Engineer: The target is the plasmid stabilization system protein from Flavobacteriales: MIYNLIIRDKAVFEIEDAFEFYESKTKGLGSRFLKIVHLYLYKIRKNPGYFPLKKDKIREAYIRKFPFIILYEIFNNTIVVYAVFHTSRDPQKK

The starting antibody Fv, numbered sequentially along each chain, is: VH: QITLKESGPTLVKPTQTLTLTCTFSGFSLSTSDLRVSWIRQPPGKALEWLASIFQSGSKLYNPSLKSRLTVTKDTSKNQVVLTMTNMDPVDTATYYCARSENLQLAYWGQGTLVTVSS VL: DIQMTQSPSSLSTSVGDRVTITCRASQDIYFWFAWYQQKPGKAPKLLIYDAVTLQSGVASRFSGSGSGTDFTFTISSLQPEDVATYFCQQNYTYPLTFGQGTKLEIK

In silico complex, binder last:
Amino acid sequence: MIYNLIIRDKAVFEIEDAFEFYESKTKGLGSRFLKIVHLYLYKIRKNPGYFPLKKDKIREAYIRKFPFIILYEIFNNTIVVYAVFHTSRDPQKK
Amino acid sequence: QITLKESGPTLVKPTQTLTLTCTFSGFSLSTSDLRVSWIRQPPGKALEWLASIFQSGSKLYNPSLKSRLTVTKDTSKNQVVLTMTNMDPVDTATYYCARSENLQLAYWGQGTLVTVSS
Amino acid sequence: DIQMTQSPSSLSTSVGDRVTITCRASQDIYFWFAWYQQKPGKAPKLLIYDAVTLQSGVASRFSGSGSGTDFTFTISSLQPEDVATYFCQQNYTYPLTFGQGTKLEIK
């Protein structure tokens, strides 16, 4: 079964802003961050039910090597990624 | 319908600065979330990504060209502008602007051929 | 930088034939991969993204497969309007990079 992956614009901006932040700190660090985010999105697309439910139907994937969380939801054959944000900005604090 | 159109000079002399403008229709830079990339294609050769500008104003440049490139946006004019300094004949190419959708370069302008010669 | 190498560089075949074009990435890019069509004098057109997902409005005779480093683009039954150059692109990491293209012609 192949899921469609839709990444909301907020999540795309969060990924790219974090990329620029890390790359500004150390050459190549932004690229490592992006590669790991892409790996987790790949895992989510392959097995969307793997990561735990946080609230209602929203799931949380923690990126262990970087302090970021991917929030997503499954709709039939589509996965919608809502956010990719720093753990210090935990959605529960919103 | 979303459209993009590149405009600027078609002939530039070596060492001059190229300024290209991408003008958008069918959406507004002030109200739409959008990422714009500049890509070029030398005649008969592969496409080369130059730069991207994000809604936040953050910018990324191809590392091989970073010292020569500047990208800015003007939301009041619905435009994104690319500036490339110290042009050389090897920079002769068709220059495209493209808008991303879902991480993909989904909408492309028609392109503008820029020839660099003395 | 991730290099994208296409094969073949050109292809000449008949209307109705099955067309296959391959692209190899210099490192694992999982599914962060797209196929584009470019007709002479025209801008590139996105056909397939995420390796296998057909862009909206693109004919069903076009398909993509593969993941990791080896990717395949297929036209199930070639049509006259499919004369173009086809190229691949990775969006796994920056800089974004493209294959050199495959020029498709009809005999």

Analyst: Every structure and effect here is a prediction, with no binding measurements behind it.

Engineer: What happens with D to F at heavy position 33, together with Y to T at light position 94?

Analyst: Heavy D33, in CDR-H1, touches target F13 and the similarly charged D9. Light Y94, in CDR-L3, hydrogen-bonds to target E16 and rests against F19 and L34. The variant is predicted to weaken binding. Both new residues only graze the target, and heavy R35 loses its salt bridge to target E16. Lost packing probably outweighs any relief of repulsion, though the mutations cannot be judged separately.

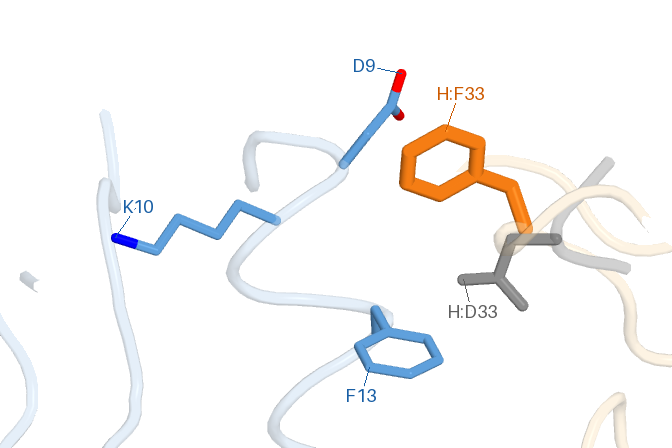
Heavy D to F at position 33 near target D9, K10 and F13, with the old side chain gray, the new one orange and target residues blue. Each close-up shows one of several predicted models, with close polar atoms joined by dashes; the discussion ignores those that don't recur across predictions.

Engineer: What about W to I at light position 32?

Analyst: This CDR-L1 tryptophan lies against target H38 and L41 and hydrogen-bonds to the H38 backbone. Predicted binding is about the same, so the starting design remains the baseline. Isoleucine keeps only the H38 packing. The pose shifts, and new contacts from heavy L34 and L103 may offset the light chain's losses.

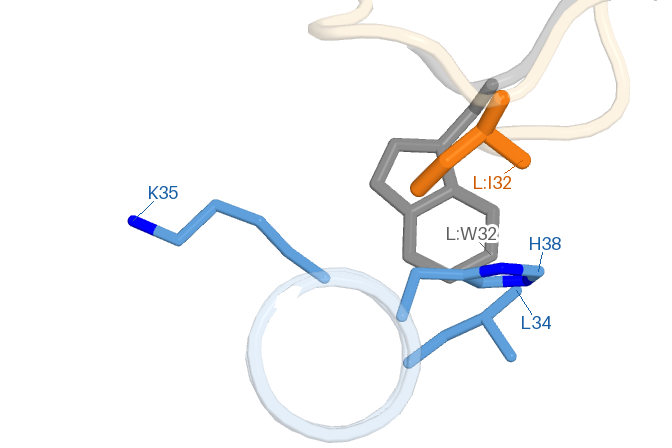
Light W to I at position 32, with target L34, K35 and H38.

Engineer: And S to T at heavy position 58?

Analyst: Heavy S58, in CDR-H2, hydrogen-bonds to target D17 and E20. The mutation leaves predicted binding essentially unchanged and is not kept. Threonine loses the D17 bond but both bonds to and leans on E20, apparently an even trade.

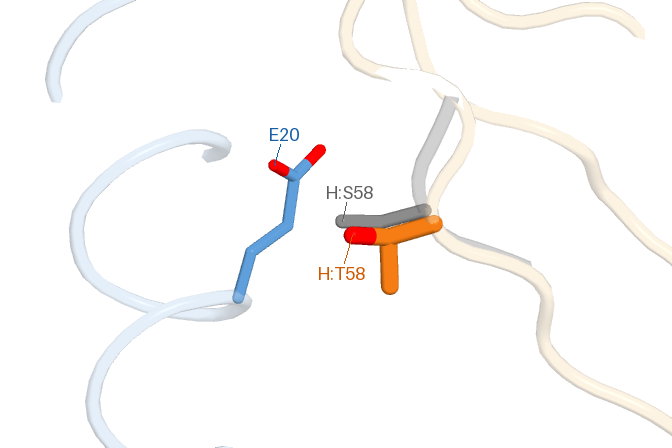
Heavy S to T at position 58, with target E20.

Engineer: How does S to W at heavy position 58 fare?

Analyst: It replaces the same serine bonded to target D17 and E20, and is predicted to strengthen binding, so it enters the baseline. Tryptophan gives up those hydrogen bonds and spreads across target F19, E20 and E23. Covering this stretch of helix with a broad ring seems worth more than small polar contacts that water can also supply.

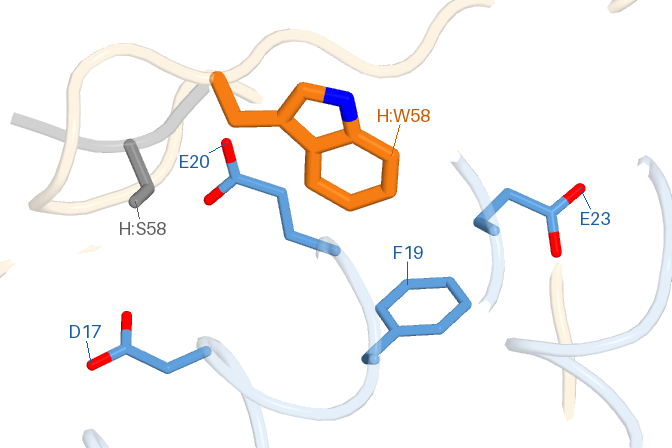
Heavy S to W at position 58, with target D17, F19, E20 and E23.

Engineer: What about S to F at heavy position 32 with Y to L at light position 30?

Analyst: Heavy S32, in CDR-H1, has no consistent target contact, while light Y30, in CDR-L1, sits against target L39 and Y42. Together the mutations are predicted to weaken binding. The antibody docks differently, with heavy F32 against target I15, L34, V37, H38 and L41, and light L30 just brushing target R32. The new hydrophobic patch apparently does not repay the loss of the original arrangement.

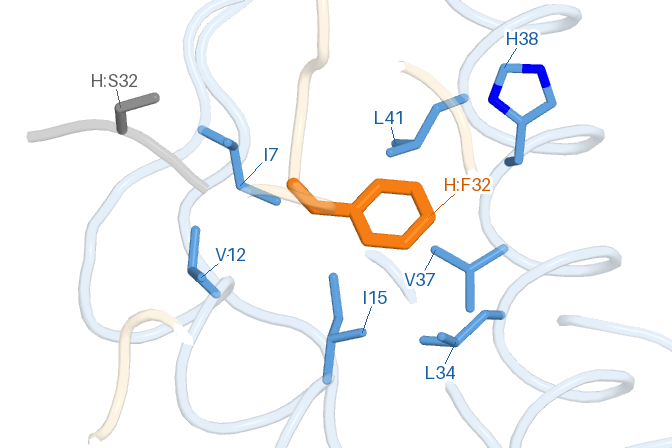
Heavy S to F at position 32, with target residues including I15, L34, V37, H38 and L41.

Engineer: And F to Y at heavy position 54 with Y to Q at light position 94?

Analyst: In the baseline, heavy F54 in CDR-H2 contacts target E16 and F19, and light Y94 contacts target F19 and L34. This pair is predicted to weaken binding greatly. No reliable bound structure emerges, so new contacts cannot be described. Adding polarity around target F19 may be the problem, but either mutation could be responsible.

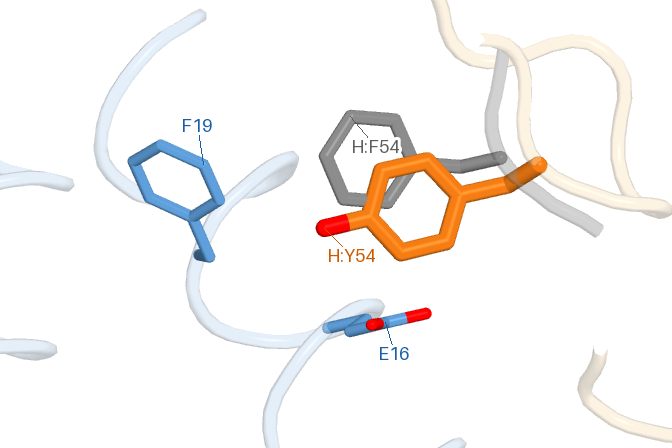
Heavy F to Y at position 54, overlaid on the baseline pose beside target E16 and F19.

Engineer: What does Y to R at light position 30 do?

Analyst: It removes the ring that meets target L39 and Y42, and is predicted to weaken binding. The antibody adopts another pose, with the arginine near the likewise positive target R8. Both variants that replace this tyrosine dock differently, suggesting that its ring helps hold the light chain in place.

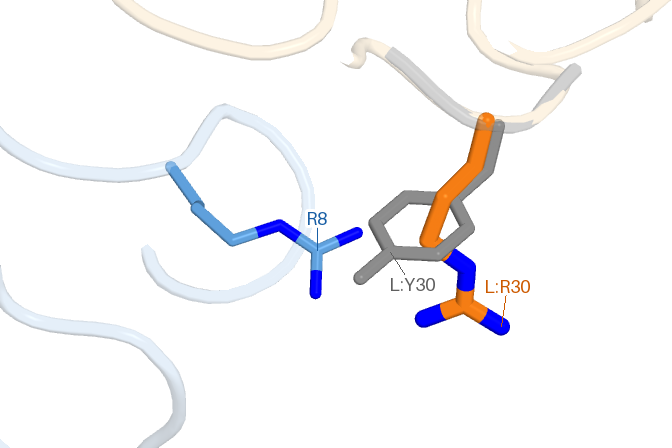
Light Y to R at position 30, with target R8.

Engineer: How about W to V at light position 32?

Analyst: The tryptophan still touches target H38 and L41 and bonds to the H38 backbone. Predicted binding holds roughly level, and the baseline stays. Valine touches only H38, but heavy L34 gains target V12 and F13, and heavy L103 gains target I15. As with isoleucine, the heavy chain may compensate.

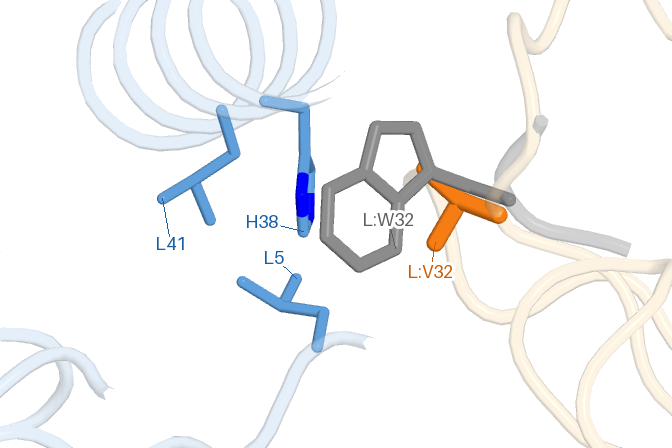
Light W to V at position 32, with target L5, H38 and L41.

Engineer: And Y to D at light position 92?

Analyst: Light Y92, in CDR-L3, lies along target K35 and H38, and its backbone hydrogen-bonds to H38. The mutation is predicted to weaken binding sharply, and the complex has no dependable pose. Aspartate might seem suited to a nearby lysine, but it probably covers too little surface and is costly to strip of water.

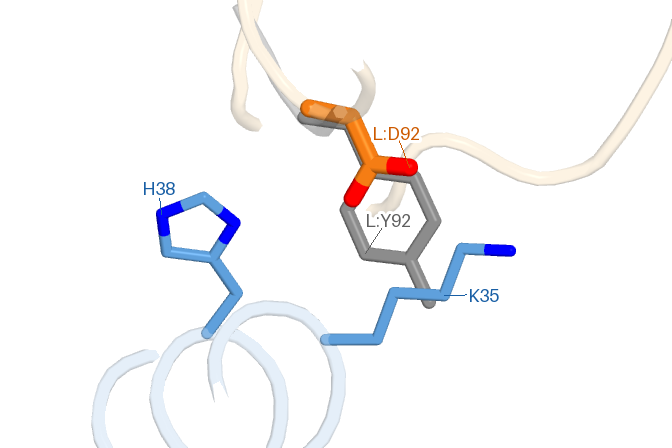
Light Y to D at position 92, overlaid on the baseline pose beside target K35 and H38.

Engineer: What about Y to F at light position 94?

Analyst: The tyrosine contacts target F19 and L34, and its initial hydrogen bond to target E16 is absent in this baseline. Phenylalanine is predicted to strengthen binding and is carried forward. It keeps the same partners, although heavy D33 loses its packing against target F13. The contacts alone don't explain the gain; plausibly, this hydrophobic spot prefers a ring without a hydroxyl. That would also fit the threonine and glutamine variants.

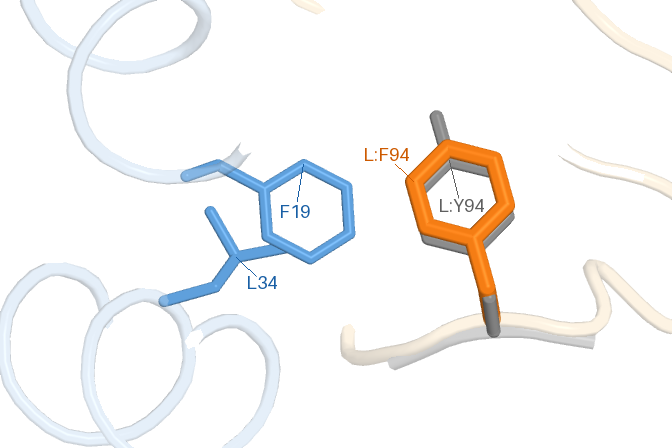
Light Y to F at position 94, with target F19 and L34.

Engineer: How does R to Y at heavy position 35 fare?

Analyst: Heavy R35, in CDR-H1, forms a salt bridge with target E16. Replacing it is predicted to weaken binding severely. Tyrosine finds no lasting contact, the pose shifts, and heavy F54 and Q55 lose their packing against the target. The charge pair probably anchors the neighboring CDR-H2 contacts as well.

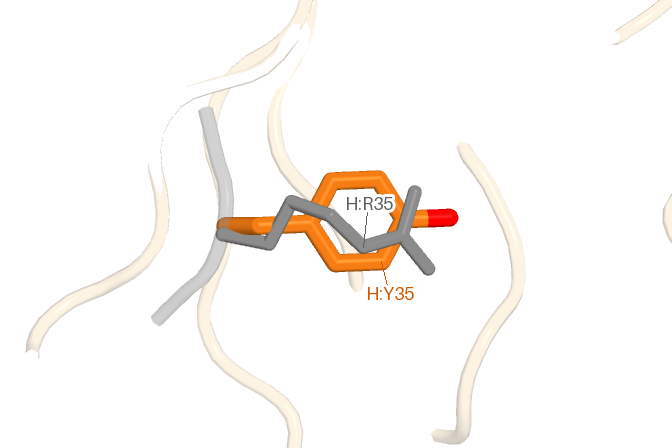
Heavy R to Y at position 35, with no target residue close enough to show.

Engineer: What does W to V at light position 32 do on the current baseline?

Analyst: The tryptophan has the same hold on target H38 and L41, but here valine is predicted to weaken binding. It again touches only H38, and light Y92 loses its backbone bond to that residue. That bond also disappears in the isoleucine variant without a net cost, so it is not the whole explanation. The earlier heavy-chain gains do not recur as new contacts, so tolerance here may depend on compensation elsewhere.

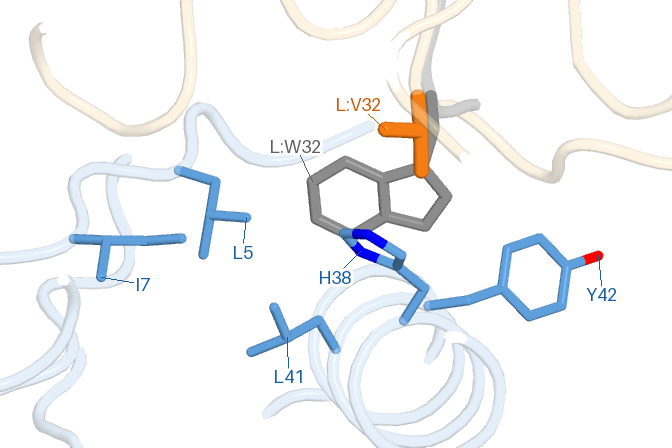
Light W to V at position 32, with target L5, I7, H38, L41 and Y42.

Engineer: And N to Q at heavy position 102 with Y to F at light position 92?

Analyst: Heavy N102, in CDR-H3, hydrogen-bonds to the backbone of target I7, and light Y92 contacts target K35 and H38. The combination is predicted to strengthen binding, and both mutations join the baseline. Glutamine keeps the backbone bond and adds packing against I6 and I7 on the target's strand. Phenylalanine preserves the tyrosine's contacts, while light T53 lets go of target N4. The longer amide may fit the strand better, but neither mutation is assessed alone.

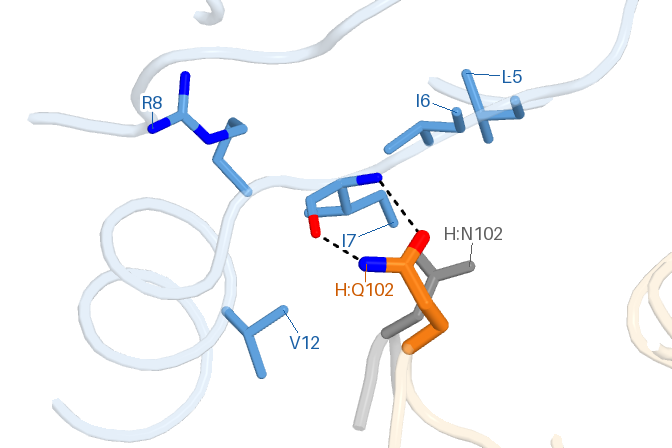
Heavy N to Q at position 102, with target L5, I6, I7, R8 and V12.

Engineer: What about F to N at heavy position 54 with S to R at heavy position 56?

Analyst: In CDR-H2, F54 covers target E16 and F19, and S56 now hydrogen-bonds to target E20. The variant is predicted to weaken binding. Asparagine bonds to target E16, and arginine touches target F13 and forms a salt bridge with D17. However, the old contacts with F19 and E20 go, and heavy L34, W58 and Q102 lose some packing. The new polar pairs seem insufficient to replace that fit.

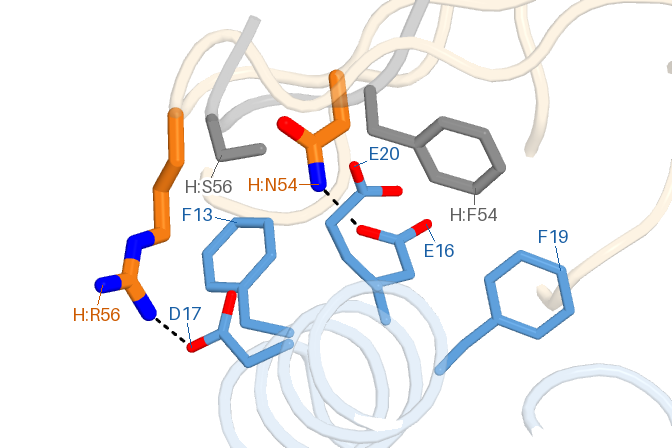
Heavy F to N at position 54 and S to R at position 56, with target F13, E16, D17, F19 and E20.

Engineer: How about F to D at light position 31?

Analyst: Light F31, in CDR-L1, nestles against target L5, L41, Y42 and R45. No clear change in binding is predicted, so the phenylalanine stays. Aspartate keeps the Y42 contact, and both it and light D50 form salt bridges with target R45. Charge pairing appears to balance the lost hydrophobic contact.

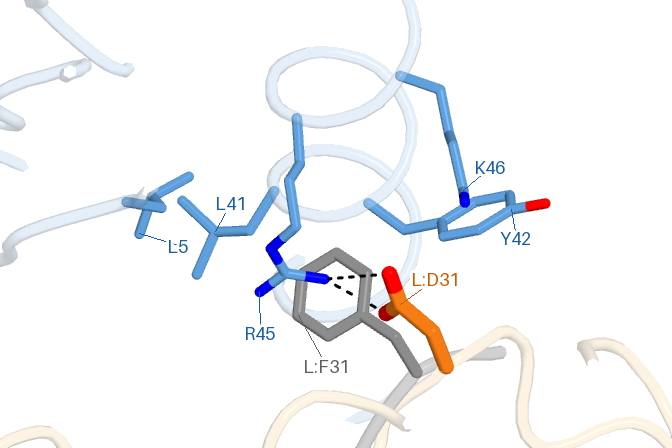
Light F to D at position 31, with target L5, L41, Y42, R45 and K46.

Engineer: And D to L at heavy position 33 with Q to L at heavy position 102?

Analyst: Heavy D33 now only skims target F13, while heavy Q102 contacts target I6 and I7 and bonds to the I7 backbone. These mutations are predicted to weaken binding. Heavy L33 settles against target F13, and heavy L102 meets target V12 and I15 instead of the strand. Heavy L103 also loses target I7. Leucine's side chain cannot hydrogen-bond, which may explain the loss, though heavy position 33 could contribute.

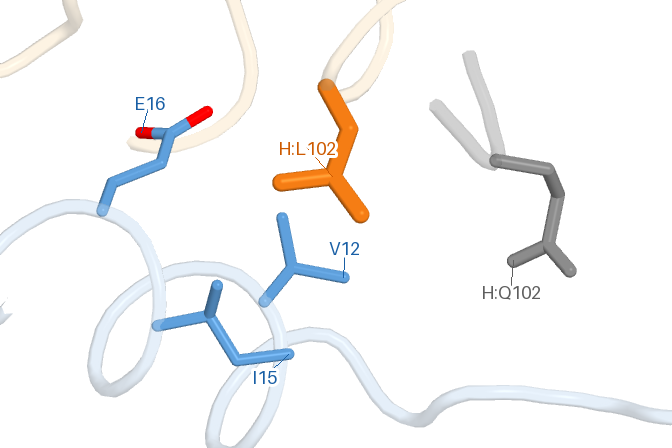
Heavy Q to L at position 102, with target V12, I15 and E16.

Engineer: Which design comes out best overall?

Analyst: It carries heavy S to W at position 58 and N to Q at position 102, plus light Y to F at positions 92 and 94. Together these are predicted to strengthen binding greatly over the start, with a confidently modelled interface. Its sequence is: VH: QITLKESGPTLVKPTQTLTLTCTFSGFSLSTSDLRVSWIRQPPGKALEWLASIFQSGWKLYNPSLKSRLTVTKDTSKNQVVLTMTNMDPVDTATYYCARSEQLQLAYWGQGTLVTVSS VL: DIQMTQSPSSLSTSVGDRVTITCRASQDIYFWFAWYQQKPGKAPKLLIYDAVTLQSGVASRFSGSGSGTDFTFTISSLQPEDVATYFCQQNFTFPLTFGQGTKLEIK

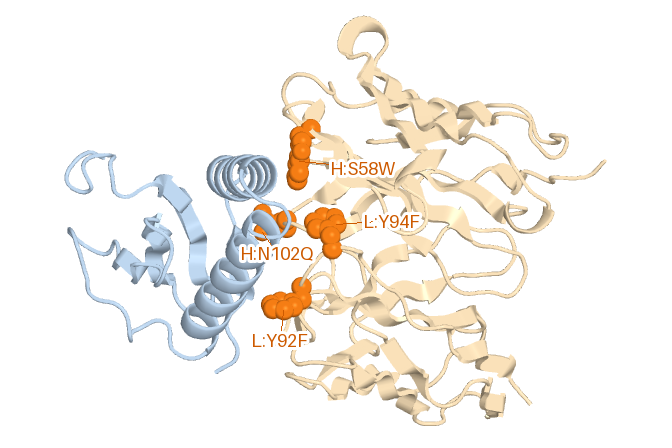
The whole final complex, with the target pale blue, the binder pale orange and side chains that differ from the start as orange spheres.

Engineer: What does this target want from a binder?

Analyst: The predictions favor aromatic rings around target F19, supplied by heavy F54, heavy W58 and light F94, beside a positive heavy R35 paired with target E16. Along the target helix from K35 to R45, they favor rings at light positions 30 and 92. Light position 31 accepts either a ring or an acid, and tryptophan is the safer choice at light position 32, where smaller residues are tolerated only in some backgrounds. At the target's strand, they favor an amide at heavy position 102 that reaches the I7 backbone, with glutamine supported only alongside light F92.

They disfavor removing heavy R35 or putting charge in place of the rings, as with light R30 or D92. Variants with paired mutations also caution against smaller polar residues around target F19, and against trading the strand hydrogen bond for hydrophobic contact alone.